Side-chain recognition between a nanobody and an avidin family protein

A tryptophan on one of the target's helices is the landmark of this site, with the nanobody's CDR2 and neighbouring framework gathered around it. The target is an avidin family protein from Bradyrhizobium, and its strands and loops also form a pocket, part aromatic and part polar, that receives CDR3. All structures and effects on binding described here are computed estimates, presumably reasonable but not measured.

Target sequence: MAWIGSWRNQFGSILRITDDANGRIEGSFETALEDSGFYGQTVQVTGFHRGNCIGFVAVGSSATGDRVVSYTGLLRHGKMETAWFVVADQALSAASEGEPARLKPLNWWRAVTTNVDTFERI

Starting nanobody: QVQLVESGGALVQPGGSLRLSCAASGFTFSEADMSWYRQAPGKEREWVAGIRGGGGFDSYEDSVKGRFTISRDDARNTVYLQMNSLKPEDTAVYYCAREDFRDFSTKTYWGQGTQVTVSS

Computed backbone of the complex, before any changes:
Amino acid sequence: MAWIGSWRNQFGSILRITDDANGRIEGSFETALEDSGFYGQTVQVTGFHRGNCIGFVAVGSSATGDRVVSYTGLLRHGKMETAWFVVADQALSAASEGEPARLKPLNWWRAVTTNVDTFERI
Amino acid sequence: QVQLVESGGALVQPGGSLRLSCAASGFTFSEADMSWYRQAPGKEREWVAGIRGGGGFDSYEDSVKGRFTISRDDARNTVYLQMNSLKPEDTAVYYCAREDFRDFSTKTYWGQGTQVTVSS
Repeated sequence: MAWIGSWRNQFGSILRITDDANGRIEGSFETALEDSGFYGQTVQVTGFHRGNCIGFVAVGSSATGDRVVSYTGLLRHGKMETAWFVVADQALSAASEGEPARLKPLNWWRAVTTNVDTFERI
Repeated sequence: QVQLVESGGALVQPGGSLRLSCAASGFTFSEADMSWYRQAPGKEREWVAGIRGGGGFDSYEDSVKGRFTISRDDARNTVYLQMNSLKPEDTAVYYCAREDFRDFSTKTYWGQGTQVTVSS
């Protein structure tokens, strides 16, 4: 069923779910956002589902630092409505002229961000 | 399109106070996280304070805690920074910022900045 296939979020990014057996989720995510530090990367996802509920996590590393993103979602009316949380330990400083960006530790308020994504099957 | 316009920067003496304002448009302000950054001459732009959208809480860089207060008026699409007990090291261009996280990455929208100078 129900979860295997390709799903596109509101930015055009693709979540591919390849295995949903035994209440598990395996797949990958690719951002369509060309200004993302993760553009051109295929990020693996893993998680679980029960009924119309789904949860999965992805990890990423790049010159912009390490992060973990978790999604919790609900399948309703043919759409996967998700809320997600990201944690990032460090971030590149805001660039300035003549000064190379460097990774800076983040306080907890800055390290954790949340938002929502809607995925539609394609 | 996102627009952020800061105002209120001035020359003040040490120990003085200033209130900065940032008028925002082009996005749903009440749901957006907003921040103030500053950049002193010869230094990297650094985060100063942030306030969550949706009735969330605020946070501050350690060096300004107890002296600076970030606030927002969602009816006027405006974020403020009240700066008290100003020190010469607070001299910087202050930038209003909207931080929008998408697909593992943060996109930051910046204002043009407002100059704060603290000197005797």

Numbering runs sequentially along each chain and follows no antibody convention. The landmark is target W109, and every edit is in the binder.

1. The first candidate carries R52Y/F104V and, all told, is predicted to bind far more weakly than the start. In the starting binder, R52 of CDR2 lies against target W109 and hydrogen-bonds to the backbone of W109 and V112, while F104 of CDR3 nestles among target F29, F38, V43, A58 and V69. The variant cannot be placed reliably. Valine may underfill the pocket, but the two edits cannot be judged separately.

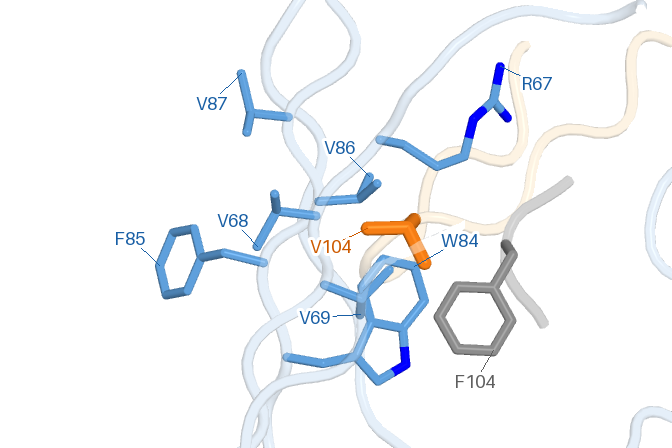
F104V laid onto the earlier design's pose near target R67, V69, W84 and V86, with the old side chain gray, the new one orange and target residues blue. Dashes in these pictures mark polar contacts in a single prediction; the discussion ignores those that don't recur across predictions.

2. In the modelled complex, I51W/R52E binds far less favorably than the start. Binder I51 only grazes target W109 before the edit, and no dependable pose emerges after it. Glutamate cannot donate arginine's hydrogen bonds to the target backbone, a plausible cost, though the bulky tryptophan may also disturb CDR2.

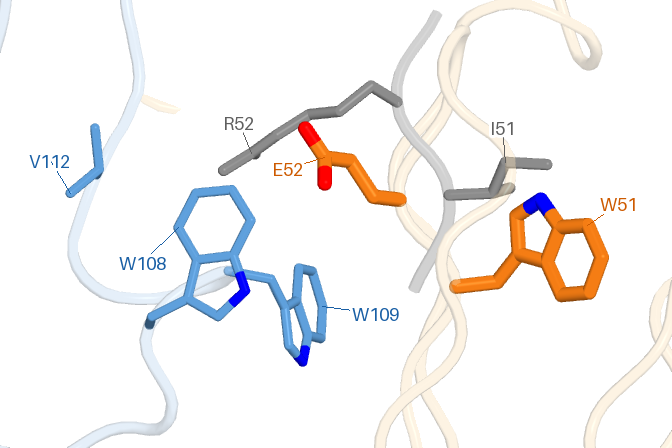
I51W/R52E beside target W108, W109 and V112.

3. With F104W/S105D, predicted affinity rises above that of the start. Binder W104 keeps most of the phenylalanine's nonpolar neighbours and its backbone hydrogen bond to target R67, adding packing and a hydrogen bond with target Y71. Where binder S105 simply rests on target S36, D105 forms a salt bridge with R67 and hydrogen-bonds to T64 and the backbone of G37. Either edit could supply the gain, and both are carried forward.

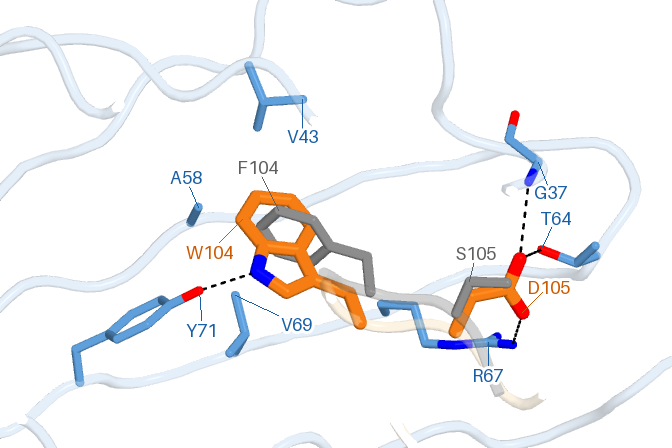
F104W/S105D among target G37, T64, R67, V69 and Y71.

4. D58L/W104R is expected to impair binding severely relative to the best design so far. Binder D58, in CDR2, is marginal to the interface, whereas W104 occupies the pocket. Burying a charge among nonpolar side chains is the likelier problem, but the variant's placement is too uncertain to confirm this.

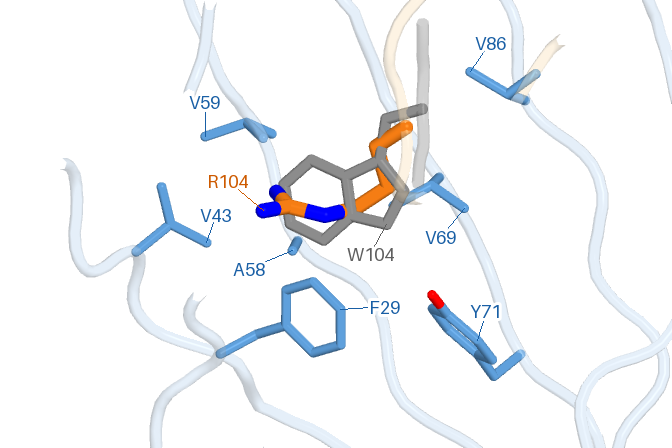
W104R among target F29, V43, A58, V69 and Y71.

5. For F101S/W104S, the prediction is a large loss of affinity. Both CDR3 serines preserve the backbone hydrogen bonds, and S104 even bonds to target Y71 and touches V69, W84 and V86. However, binder position 101 no longer leans on target T113, and position 104 gives up target F29, V43 and A58. Hydrogen bonds apparently cannot make up for the missing rings.

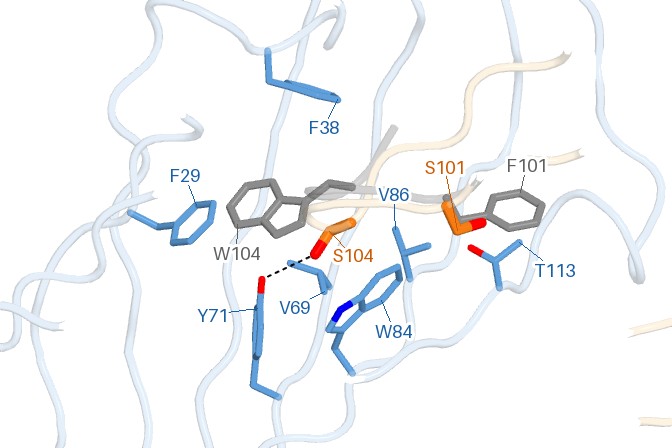
F101S/W104S with target F29, Y71, W84, V86 and T113.

6. On balance, the D58V candidate is predicted to bind about as strongly as the best design so far, and the edit is not kept. Valine, like aspartate, only brushes target W109. A few contacts shift elsewhere, but this peripheral position seems to have little need of its charge.

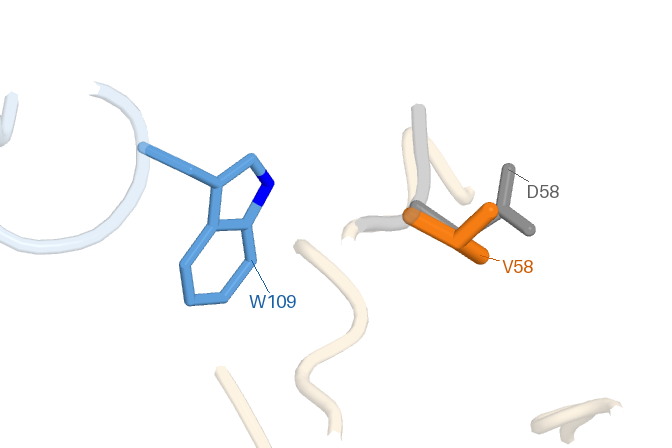
D58V beside target W109.

7. Modelled with the target, D103F binds far less favorably than the best design so far. Binder D103, in CDR3, hydrogen-bonds to target N9, S13 and T31. Phenylalanine retains the packing on target F29, T31 and L33 but cannot make those bonds, and neighbouring binder R102 loses its hold on target F11 and L33. The polar network seems worth more than relief from the nearby like charge of target D117.

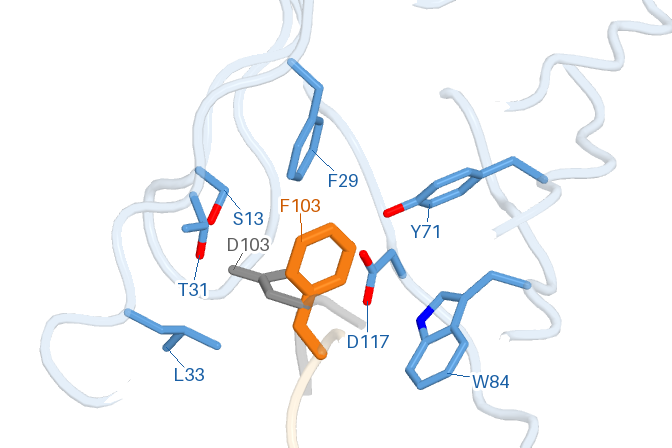
D103F among target S13, F29, T31, L33 and D117.

8. The computed affinity of R52W/D105Q sinks far below that of the best design so far. The edits replace the arginine that grips the target backbone at W109 and V112 and remove the charge that pairs with target R67. Either could matter, and without a trustworthy pose the new contacts are unknown.

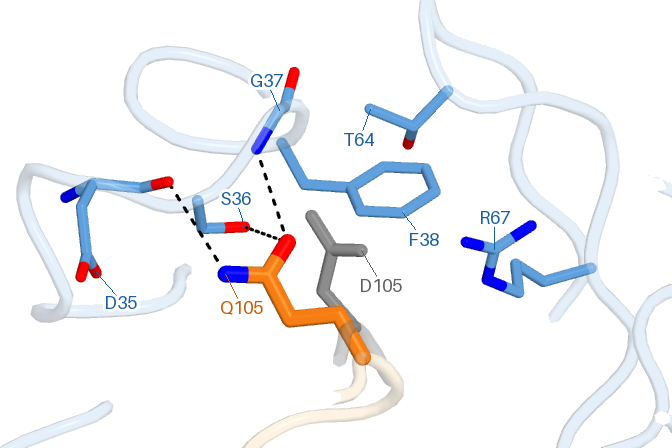
D105Q near target S36, G37, T64 and R67.

9. F57Y/S59A is expected to make little difference to binding, and neither edit is retained. Both CDR2 positions still rest against target W109, and the backbone hydrogen bond from binder position 57 survives. These contacts appear indifferent to a hydroxyl gained at one position and lost at the other.

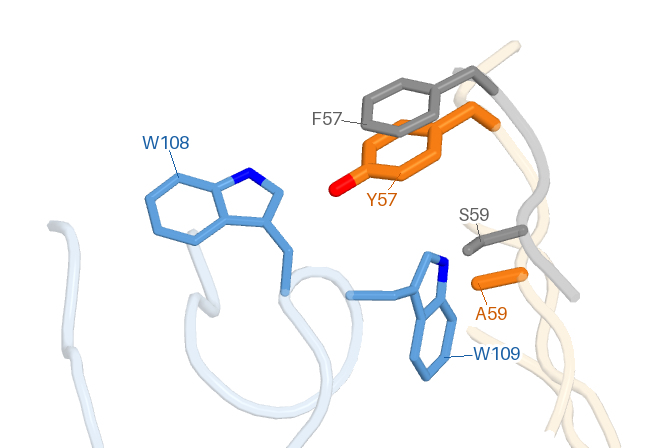
F57Y/S59A beside target W108 and W109.

10. D105E yields predicted parity with the best design so far, so aspartate stays. The longer glutamate keeps the bond to the backbone of target G37 but trades T64 and the R67 salt bridge for contacts with S36 and F38. This part of the target seems to offer an acidic side chain alternative partners of similar worth.

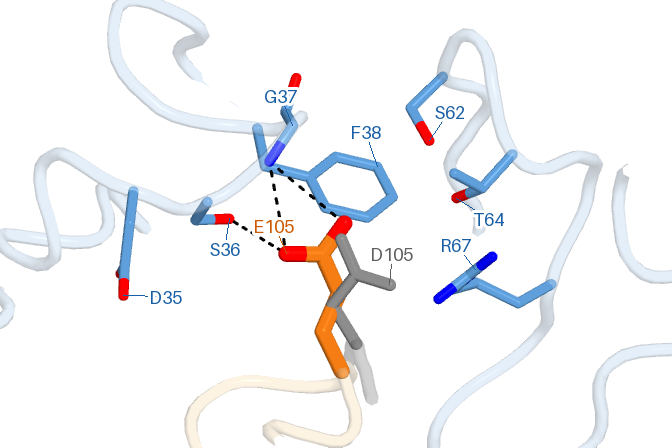
D105E among target S36, G37, F38, T64 and R67.

11. All told, the F57S candidate is predicted to bind more strongly than the best design so far. Binder F57 lies against target W109 and bonds to it through the backbone, whereas serine makes a hydrogen bond without the ring packing. Elsewhere, binder E44 gains contact with target K104, and binder D105 with target F38. A small polar group may suit this edge of the tryptophan better, and F57S is carried forward.

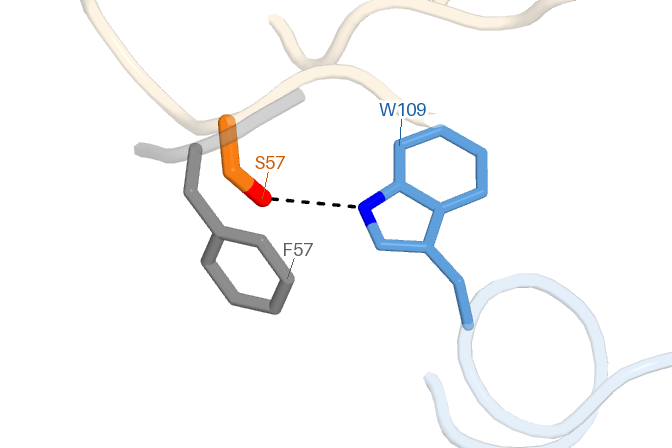
F57S beside target W109.

12. In the computed complex, S59V/R102M binds far less favorably than the best design so far. Binder V59 still meets target W109, and M102 in CDR3 still covers target F11 and L33, but the arginine's salt bridge to target D35 is gone. The lost charge is a likely cause, although the branched valine may contribute.

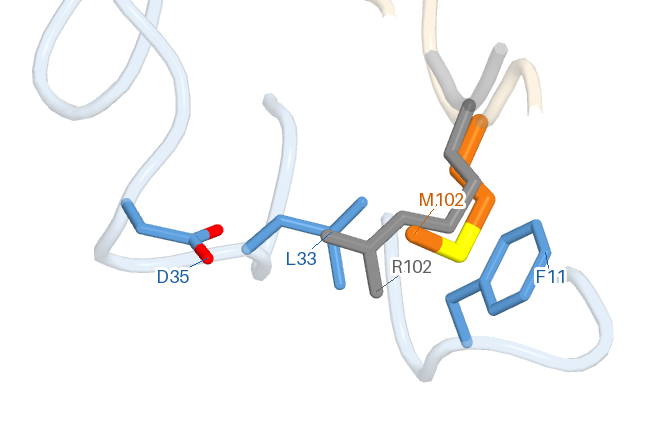
R102M with target F11, L33 and D35.

13. With G50A/R52M, predicted affinity falls far below that of the best design so far. Binder G50 scarcely reaches target W109 beforehand, and the variant has no reliable pose. Methionine offers a long chain without arginine's hydrogen-bond donors, while alanine might crowd CDR2, so the cause remains open.

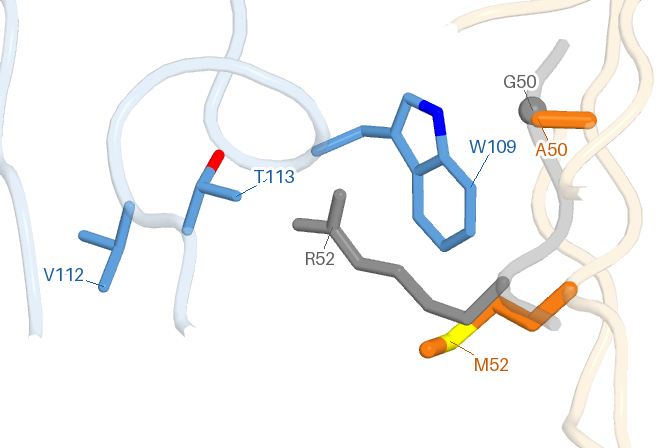
G50A/R52M near target W109, V112 and T113.

14. I51V/D103L is expected to weaken binding greatly. Binder position 51 remains at the fringe, but L103 abandons the hydrogen bonds to target N9, S13 and T31 and settles against F29, V69, Y71 and W84 as the pose shifts. As with phenylalanine here, nonpolar contact seems a poor exchange for the aspartate's network.

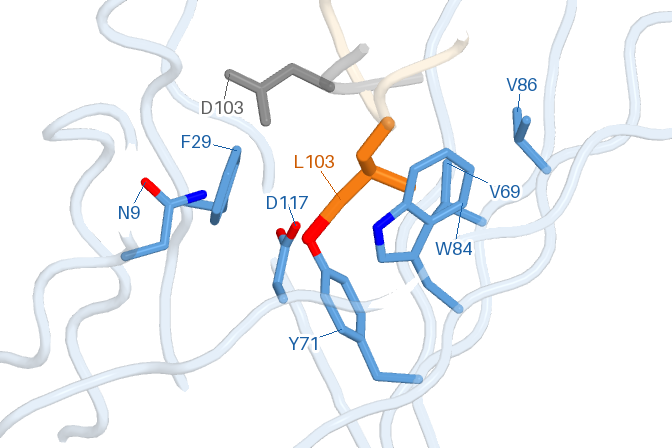
D103L among target N9, F29, V69, Y71 and W84.

15. I51F/F101H brings a predicted gain in affinity over the best design so far. Binder H101 keeps a ring against target T113 and recovers a backbone hydrogen bond to N115 seen in earlier designs. Binder F51 hardly meets target W109, and binder W104 regains target F38. Histidine has the more visible role, but the credit cannot be divided, and both edits are carried forward.

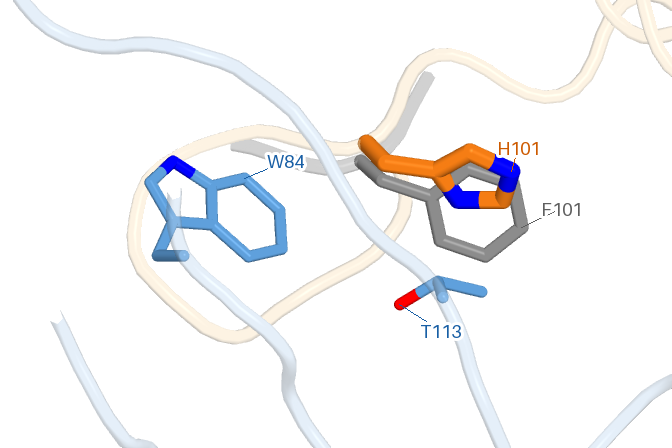
F101H near target W84 and T113.

16. Taken together, R52Y/W104F is predicted to bind far more weakly than the best design so far. Binder Y52 reproduces the arginine's contacts, so these do not explain the loss. Binder F104 occupies the pocket but lacks the hydrogen bond to target Y71, and binder S57 and D105 lose their bonds to target W109 and T64, respectively. These losses may add up, though neither edit is tested alone.

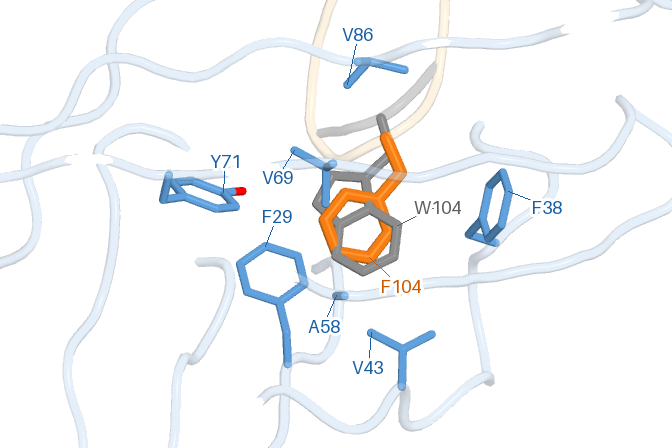
W104F among target F29, F38, V43, V69 and Y71.

The best design overall is candidate 15, which carries I51F/F57S/F101H/F104W/S105D. Its interface is modelled with confidence, and it is predicted to bind far better than the start.

Final nanobody: QVQLVESGGALVQPGGSLRLSCAASGFTFSEADMSWYRQAPGKEREWVAGFRGGGGSDSYEDSVKGRFTISRDDARNTVYLQMNSLKPEDTAVYYCAREDHRDWDTKTYWGQGTQVTVSS

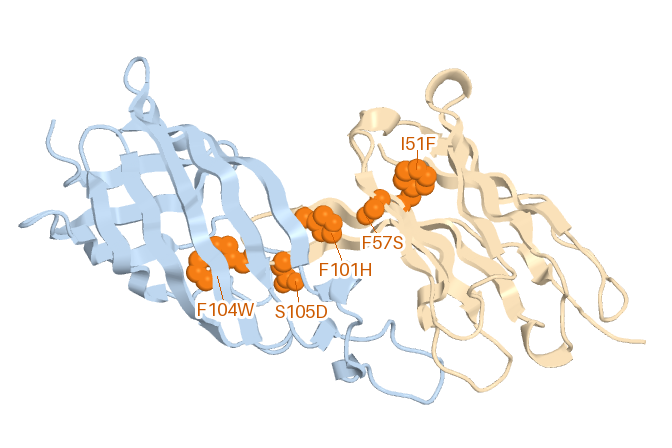
The whole final complex, with the target pale blue, the binder pale orange and side chains that differ from the start as orange spheres.

The predictions favor a binder whose CDR3 matches the pocket's mixed chemistry. Tryptophan at 104 fills the nonpolar part while bonding to target Y71, and aspartate at 103 engages target N9, S13 and T31. Around them, the favored design has histidine at 101 against target T113, arginine at 102 to pair with target D35, and an acid at 105, where aspartate and glutamate serve about equally.

At target W109, the predictions favor binder R52 and a small polar serine at 57. Every candidate that replaces R52 fares much worse, although each also carries another edit. Binder position 58 accepts valine, 59 accepts alanine alongside F57Y, and phenylalanine at 51 is compatible without a demonstrated benefit of its own. The changes to avoid are a hydrophobic residue at 103 and, on the evidence of paired edits, a small or charged residue at 104 or the loss of arginine at 52 or 102.